# Tuning a nanobody against a head-closure protein

The target is a head-closure protein from unclassified Caudoviricetes.

Target sequence: MTCNTNQNIGLEWVAGDTEHFVINRLDPDRVPIDMTGMTATMSLRRKVTDQDAAITMTGEITISEGKIDFTASSTQTRSLAAGRRVAKYVYDCQISDGINVTTLVGGTVTVSLDVTR

Starting nanobody, numbered sequentially along the chain: EVQLVESGGGTVQPGGSLRLSCEVSGTGFEIELMGWDRQAPGKQRELVATITSSGRTSYADSVKGRFAISRDKDKNTVYLEMNNLKPEDTAVYYCDVSYWDLDYEDVLESWGQGTQVTVSS

Computed backbone of the complex, before any changes:
Amino acid sequence: MTCNTNQNIGLEWVAGDTEHFVINRLDPDRVPIDMTGMTATMSLRRKVTDQDAAITMTGEITISEGKIDFTASSTQTRSLAAGRRVAKYVYDCQISDGINVTTLVGGTVTVSLDVTR
Amino acid sequence: EVQLVESGGGTVQPGGSLRLSCEVSGTGFEIELMGWDRQAPGKQRELVATITSSGRTSYADSVKGRFAISRDKDKNTVYLEMNNLKPEDTAVYYCDVSYWDLDYEDVLESWGQGTQVTVSS
């Protein structure tokens, strides 16, 4: 799934699949916003108030495209199911230059088992 | 707490069709996943079909192409259309719901009482 910044997006992931979440940061003229030297993270929690994330992913930034690609591995998505048919998480994606931290997007991730496997 | 009411089971000949229904009622929840399990005599319960709140479906290999799951979002009702039934489909079929409980703040799971499907040759 691909989104622009400042959105509240619900995600549906399948346990055991590799899942991607892509954020494009472009100005109104579709020019990439400069993310040189920045770090992007995506954290999933069972509840927004939890201190520890269930998982945290570092985004792969493609500066020339203004793109951040978060990948949850098959092992991570399987772990998020936690032995249940459905598990639900809240997430946010943040970007940092080492001084300032900005939340780009957040929402829910619903992880479900795939019967066809 | 949710309540599940299943209906539509019965006895049919091989090649026949049945349609199961399950109505989910109650307050304080949001449906995440609905589906059907079955359990044949002497066998373990198996997951047959699921449908997500967004309408994405998934099926066990043994029923793919013959069964179709659907839902009525207005009524919180899930259906299983079973076609070309075989003796090996004989089982008790259970409605299965995974839901977000607004008070408990977690996903809970509930099953119905079961409805018998018998395919006799």

All structures and binding outcomes here are computed predictions, and none has been checked by experiment.

## Trial 1: S54->F

The binder's S54, in CDR2, hydrogen-bonds to target E12. Does S54->F raise predicted binding?

Result: It does, and F54 enters the baseline. The ring lies against target G10, L11 and E12, probably covering strand surface that serine cannot reach. Target E12 also picks up a contact with binder T52 and a salt bridge with binder R56.

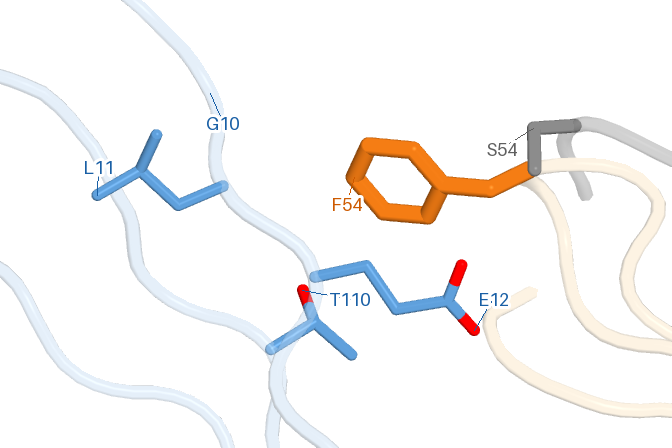
S54->F beside target G10, L11, E12 and T110, with the old side chain gray, the new one orange and target residues blue. Dashes in these pictures mark polar contacts in a single prediction; the description keeps to bonds found in a majority of the models.

## Trial 2: F54->D

Binder F54 now covers target G10, L11 and E12. Does F54->D hurt predicted binding?

Result: Yes, badly, and no reliable bound structure emerges. Aspartate gives up the ring's broad surface and would put a negative charge near target E12, a likely source of repulsion.

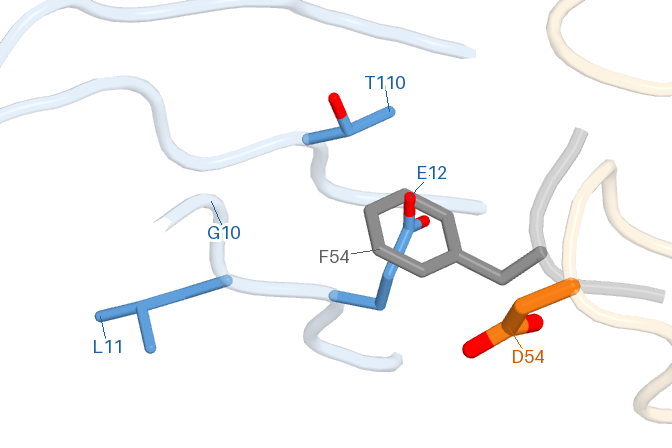
F54->D with target G10, L11, E12 and T110.

## Trial 3: F54->L

Leucine offers a nonpolar, nonaromatic replacement for the binder's ring on target G10, L11 and E12. Does F54->L loosen the modelled hold on the target?

Result: Yes, the predicted hold is weaker. L54 touches target E12 and hydrogen-bonds to it through its own backbone, but misses G10 and L11. Binder R56 also loses its bonds to target E12 and S112. Hydrophobicity alone seems insufficient here.

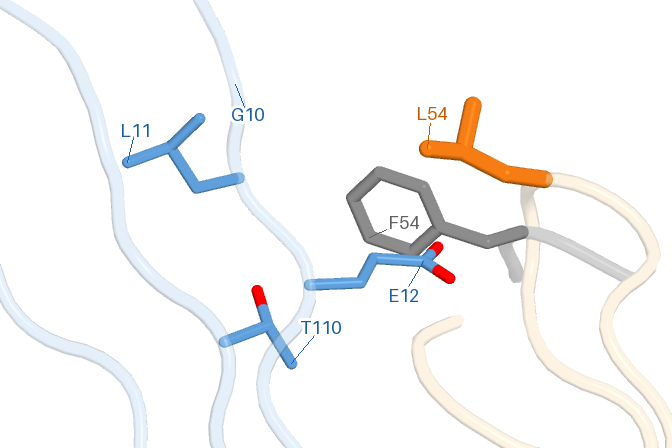
F54->L with target G10, L11, E12 and T110.

## Trial 4: S58->R

Binder S58, in CDR2, hydrogen-bonds to target D114 and the backbone of V115, and also rests against V115. Does S58->R improve predicted binding?

Result: It doesn't; it lowers it, and the complex cannot be modelled with confidence. Arginine could in principle pair with target D114, but it is probably too long to reproduce serine's close hydrogen bonds.

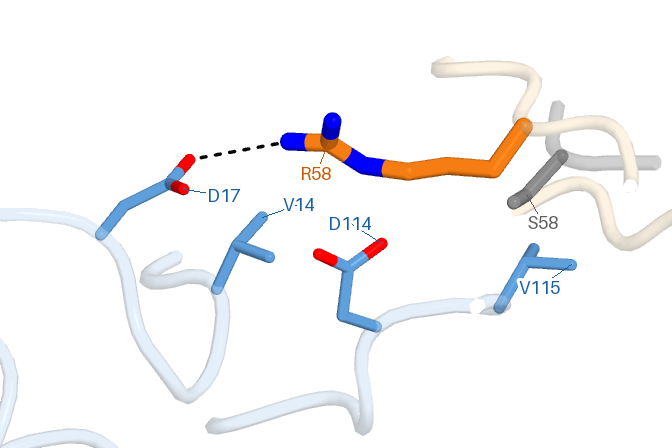
S58->R with target V14, D17, D114 and V115.

## Trial 5: D106->F

In CDR3, binder D106 forms salt bridges with target R46 and R84. Is D106->F expected to harm binding?

Result: Yes, predicted binding falls sharply, leaving no trustworthy placement for the nanobody. Phenylalanine cannot balance the arginines' positive charge, which suggests that the acid is an important anchor.

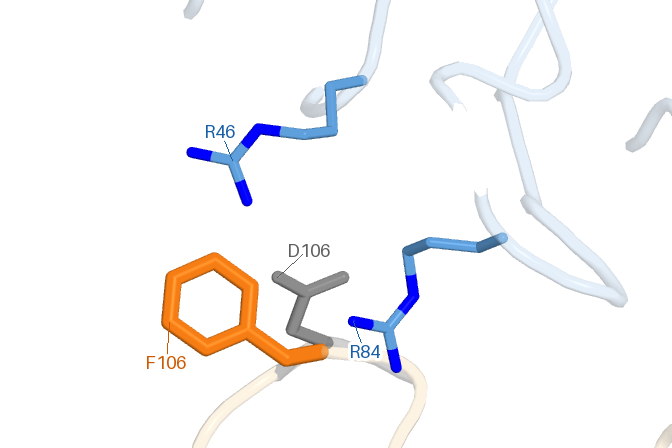
D106->F with target R46 and R84.

## Trial 6: S98->N

Binder S98, also in CDR3, only grazes target R85 and V86 in the baseline. Does S98->N weaken the predicted grip?

Result: No, the modelled grip becomes firmer, and N98 joins F54 in the baseline. Asparagine settles against target V86. Its extra length plausibly closes a small gap while keeping the position polar.

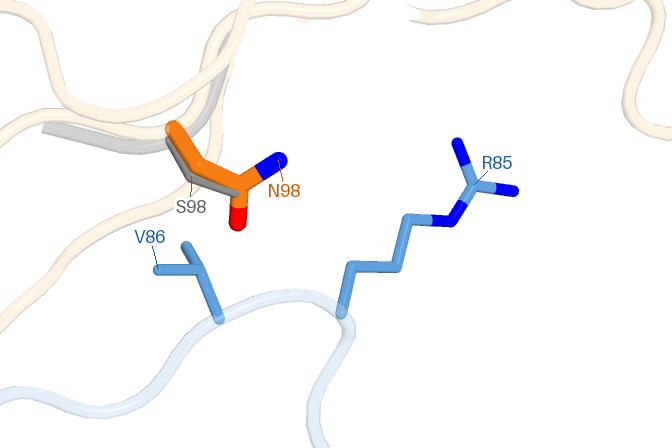
S98->N with target R85 and V86.

## Trial 7: T50->R

Binder T50, in CDR2, sits against target V115. Does T50->R strengthen predicted binding?

Result: It doesn't; it weakens it greatly, and no dependable complex is found. A long, charged side chain is probably hard to accommodate beside valine, and target R85 may add repulsion.

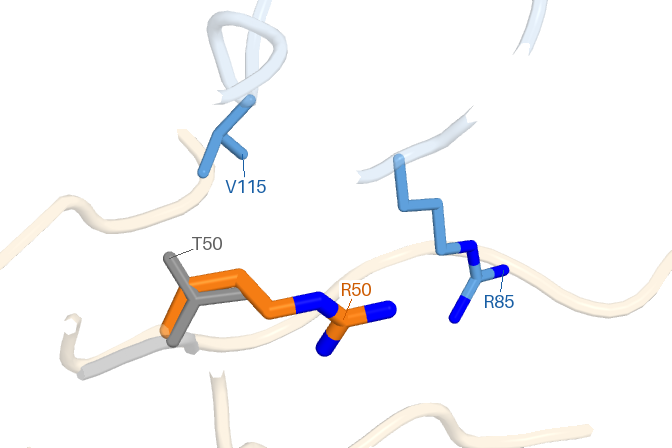
T50->R with target R85 and V115.

## Trial 8: V107->L

The binder's V107, in CDR3, makes only faint contact with target R84, V86 and K88. Does V107->L hurt computed binding?

Result: Yes, it hurts it. L107 meets target V86 and A87, and binder L33 gains contact with R85 and V86, while binder E32 slips off V86. The contacts do not clearly explain the decline.

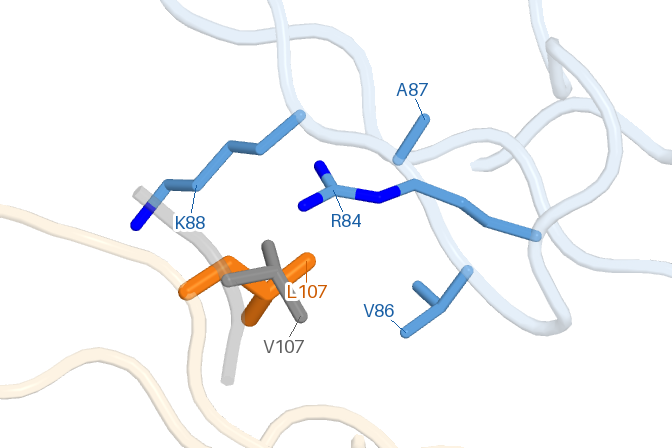
V107->L with target R84, V86, A87 and K88.

## Trial 9: T52->L

Binder T52, in CDR2, both touches and hydrogen-bonds to target E12. Does T52->L reduce how well the nanobody is predicted to hold on?

Result: Yes, the modelled hold is much reduced. L52 contacts target S112 instead of E12, and binder F54 loses target L11. Leucine has no hydroxyl to offer the glutamate, and its bulk may displace the neighboring ring.

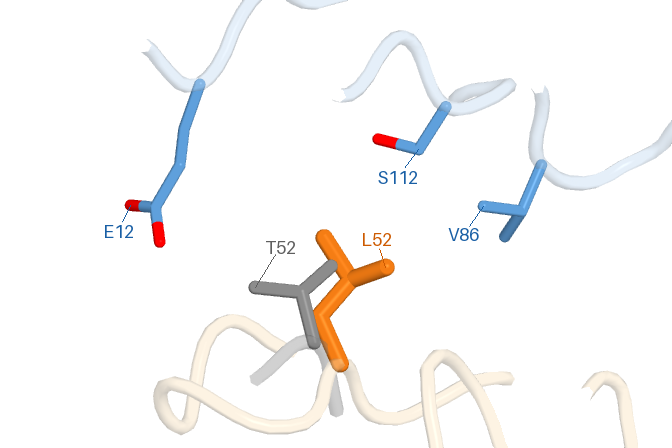
T52->L with target E12, V86 and S112.

## Trial 10: R56->N

Binder R56, in CDR2, forms a salt bridge with target E12, lies against V14 and hydrogen-bonds to S112. Does R56->N raise predicted binding?

Result: It doesn't; it lowers it. N56 keeps only a hydrogen bond to target E12, and binder F54 again loses target L11. Arginine's charge and reach both appear useful for spanning these strands.

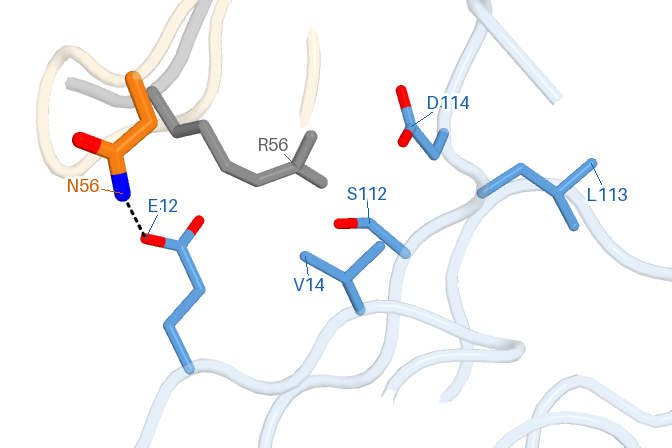
R56->N with target E12, V14, S112, L113 and D114.

## Trial 11: F54->I

Binder F54 still spans target G10, L11 and E12, and isoleucine would put a branched hydrocarbon in its place. Does F54->I impair predicted binding?

Result: Yes, it does. I54 touches only target E12, and binder R56 loses its salt bridge to that residue. Like leucine, isoleucine seems unable to match the coverage of a flat ring.

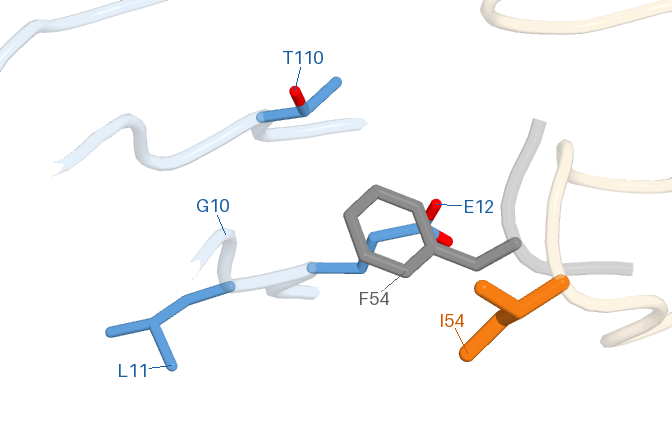
F54->I with target G10, L11, E12 and T110.

## Trial 12: F54->L

Leucine again replaces the binder's ring on target G10, L11 and E12, now in a baseline carrying N98. Does F54->L loosen the predicted hold in this setting?

Result: Yes, the modelled hold slackens again. L54 makes the same contact and backbone hydrogen bond with target E12. This time no loss of the binder's R56 salt bridge appears, which points to the missing G10 and L11 contacts as the common cause.

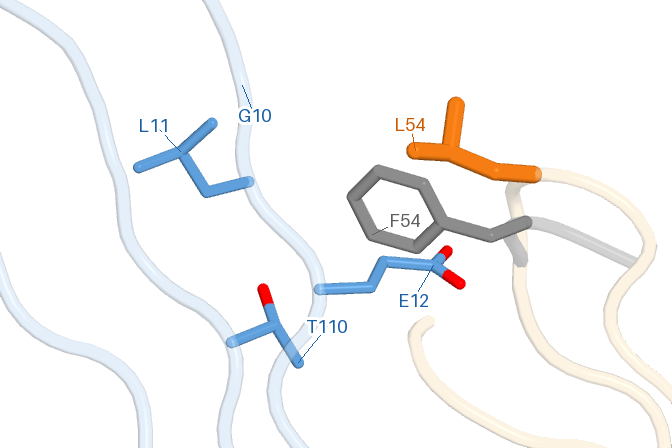
F54->L with target G10, L11, E12 and T110.

## Trial 13: S58->W

Binder S58 touches target V115 and hydrogen-bonds to its backbone and to D114. Does S58->W increase predicted binding?

Result: It doesn't; it decreases it. W58 lies on target V115 and T116 but makes none of serine's hydrogen bonds. Binder T50 also loses target V115, and binder L47 loses R85. Taken with the arginine trial, this suggests a site suited to a small polar residue.

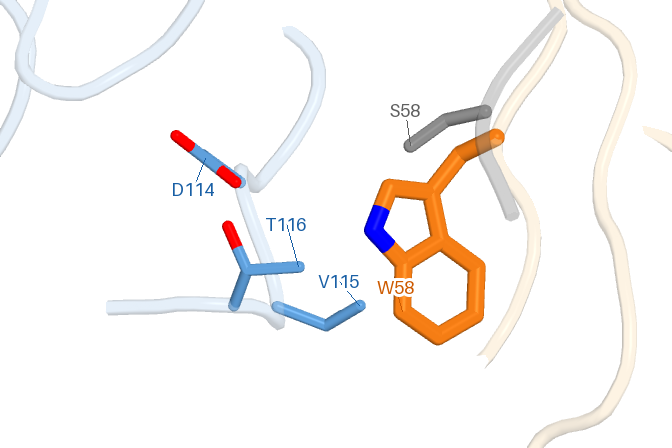
S58->W with target D114, V115 and T116.

## Trial 14: V107->Q

Binder V107 brushes target R84, V86 and K88, and glutamine would be longer and polar. Does V107->Q hurt predicted binding?

Result: Yes, it hurts it. Q107 hydrogen-bonds to the backbone of target V86 and touches A87, but binder W100 loses target K88. Both larger replacements reach A87 while another binder residue loses a contact, so extra bulk may unsettle the surrounding loops.

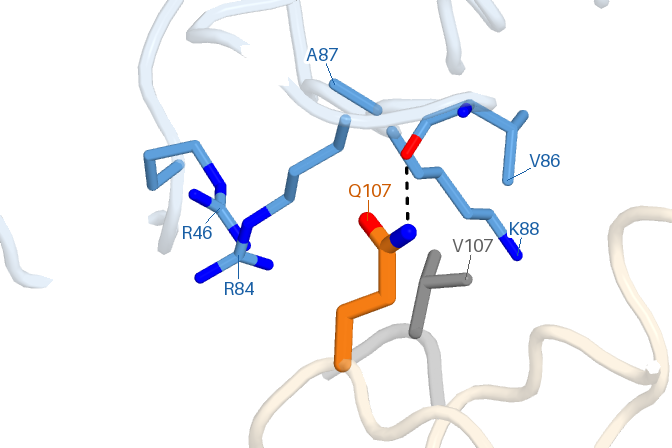
V107->Q with target R46, R84, V86, A87 and K88.

## Trial 15: T50->I

Binder T50 rests on target V115, and isoleucine would keep its branched shape while dropping the hydroxyl. Does T50->I reduce the predicted hold?

Result: No, the modelled hold becomes far firmer, and I50 joins F54 and N98 in the baseline. It contacts target L113 as well as V115. Binder L47 also reaches L113, binder R56 hydrogen-bonds to that residue's backbone, and binder L33 meets target V86. The added hydrocarbon likely completes a nonpolar cluster.

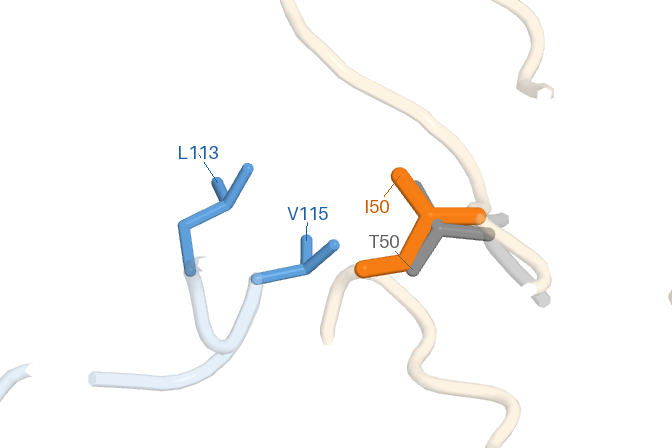
T50->I with target L113 and V115.

## Trial 16: I50->S

Binder I50 now nestles against target L113 and V115. Does I50->S raise predicted binding?

Result: It doesn't; it lowers it steeply. S50 hardly reaches target V115, and binder L47 and R56 both lose target L113. With serine apparently too small and arginine too long and charged, a medium-sized hydrophobic residue looks the best fit.

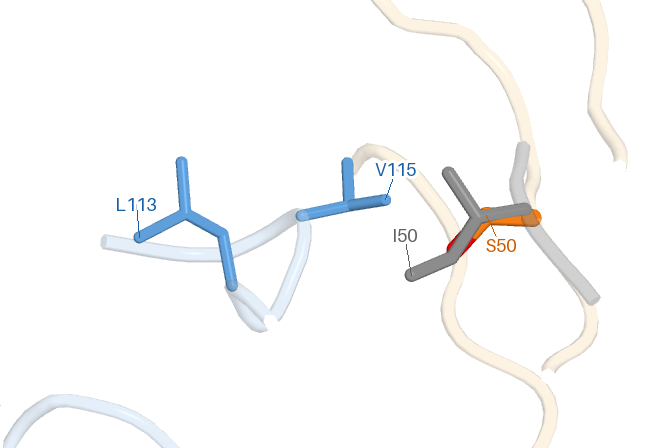
I50->S with target L113 and V115.

## Trial 17: E109->R

Binder E109, in CDR3, makes a salt bridge with target R85. Does reversing the charge with E109->R hurt predicted binding?

Result: No, it is essentially unchanged, and the baseline keeps E109. R109 puts a positive charge near target R85 with no evident penalty. Binder D37 and D96 also pair with R85 in the baseline, which may make E109 dispensable.

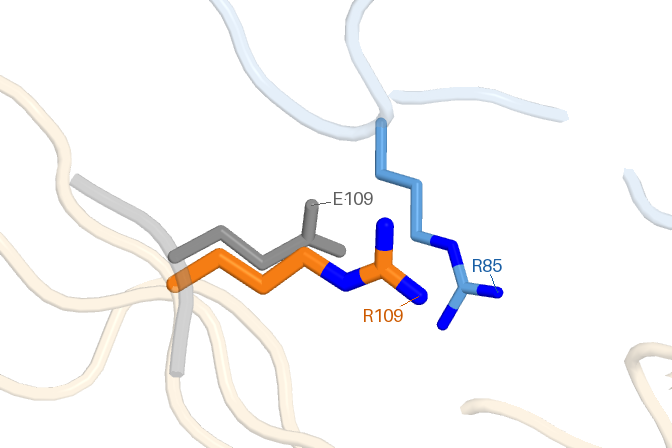
E109->R with target R85.

## Trial 18: L33->E

Binder L33, in CDR1, leans on target V86. Does L33->E weaken the modelled grip?

Result: Yes, the predicted grip is far weaker. E33 still touches target V86, but binder E32 loses that contact, and binder L47 and I50 both lose target L113. A charge here probably disrupts the neighboring nonpolar cluster.

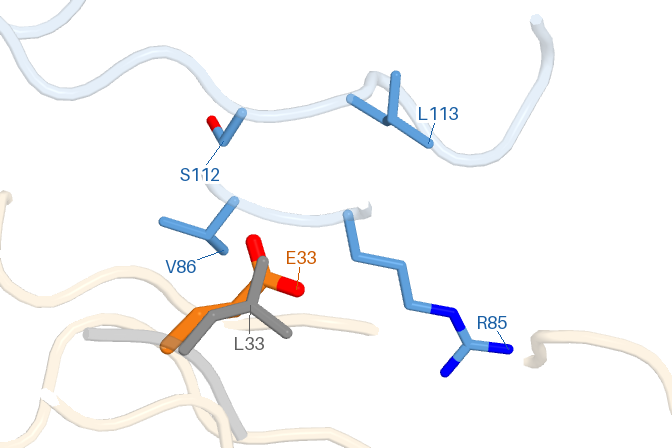
L33->E with target R85, V86, S112 and L113.

## What the predictions favor

The best design carries S54->F, S98->N and T50->I. Its interface is modelled with confidence, and its predicted binding is far better than the starting nanobody's.

Final sequence: EVQLVESGGGTVQPGGSLRLSCEVSGTGFEIELMGWDRQAPGKQRELVAIITSFGRTSYADSVKGRFAISRDKDKNTVYLEMNNLKPEDTAVYYCDVNYWDLDYEDVLESWGQGTQVTVSS

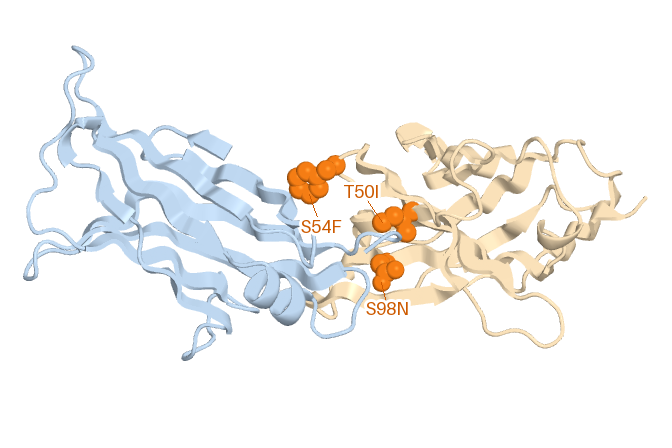
The final complex, with the target pale blue, the binder pale orange and the side chains that differ from the start as orange spheres.

The predictions favor nonpolar side chains against target V86, L113 and V115. Binder I50 gives the largest gain, flanked by L33 and framework residue L47, while N98 adds a modest-sized polar side chain against target V86.

Along the target strand from G10 to V14, they favor an aromatic ring at binder position 54, a small hydrogen-bonding residue at 52 and a long, positive side chain at 56. Binder position 58 does best with serine, which bonds to target D114 and the V115 backbone.

The target's basic residues are met by binder acids: D106 at R84, D37, D96 and E109 at R85, and E32 at K88, which binder W100 also touches. Of these acids, only D106 and E109 are tested. D106 appears important, whereas E109 tolerates a charge reversal.

The mutations to avoid in the binder are an acid at 33 or 54, arginine or serine at 50, loss of the ring at 54, loss of the charge at 56 or 106, and extra bulk at 52, 58 or 107. Even when a larger side chain makes new contacts, predicted binding can fall if its neighbors lose theirs.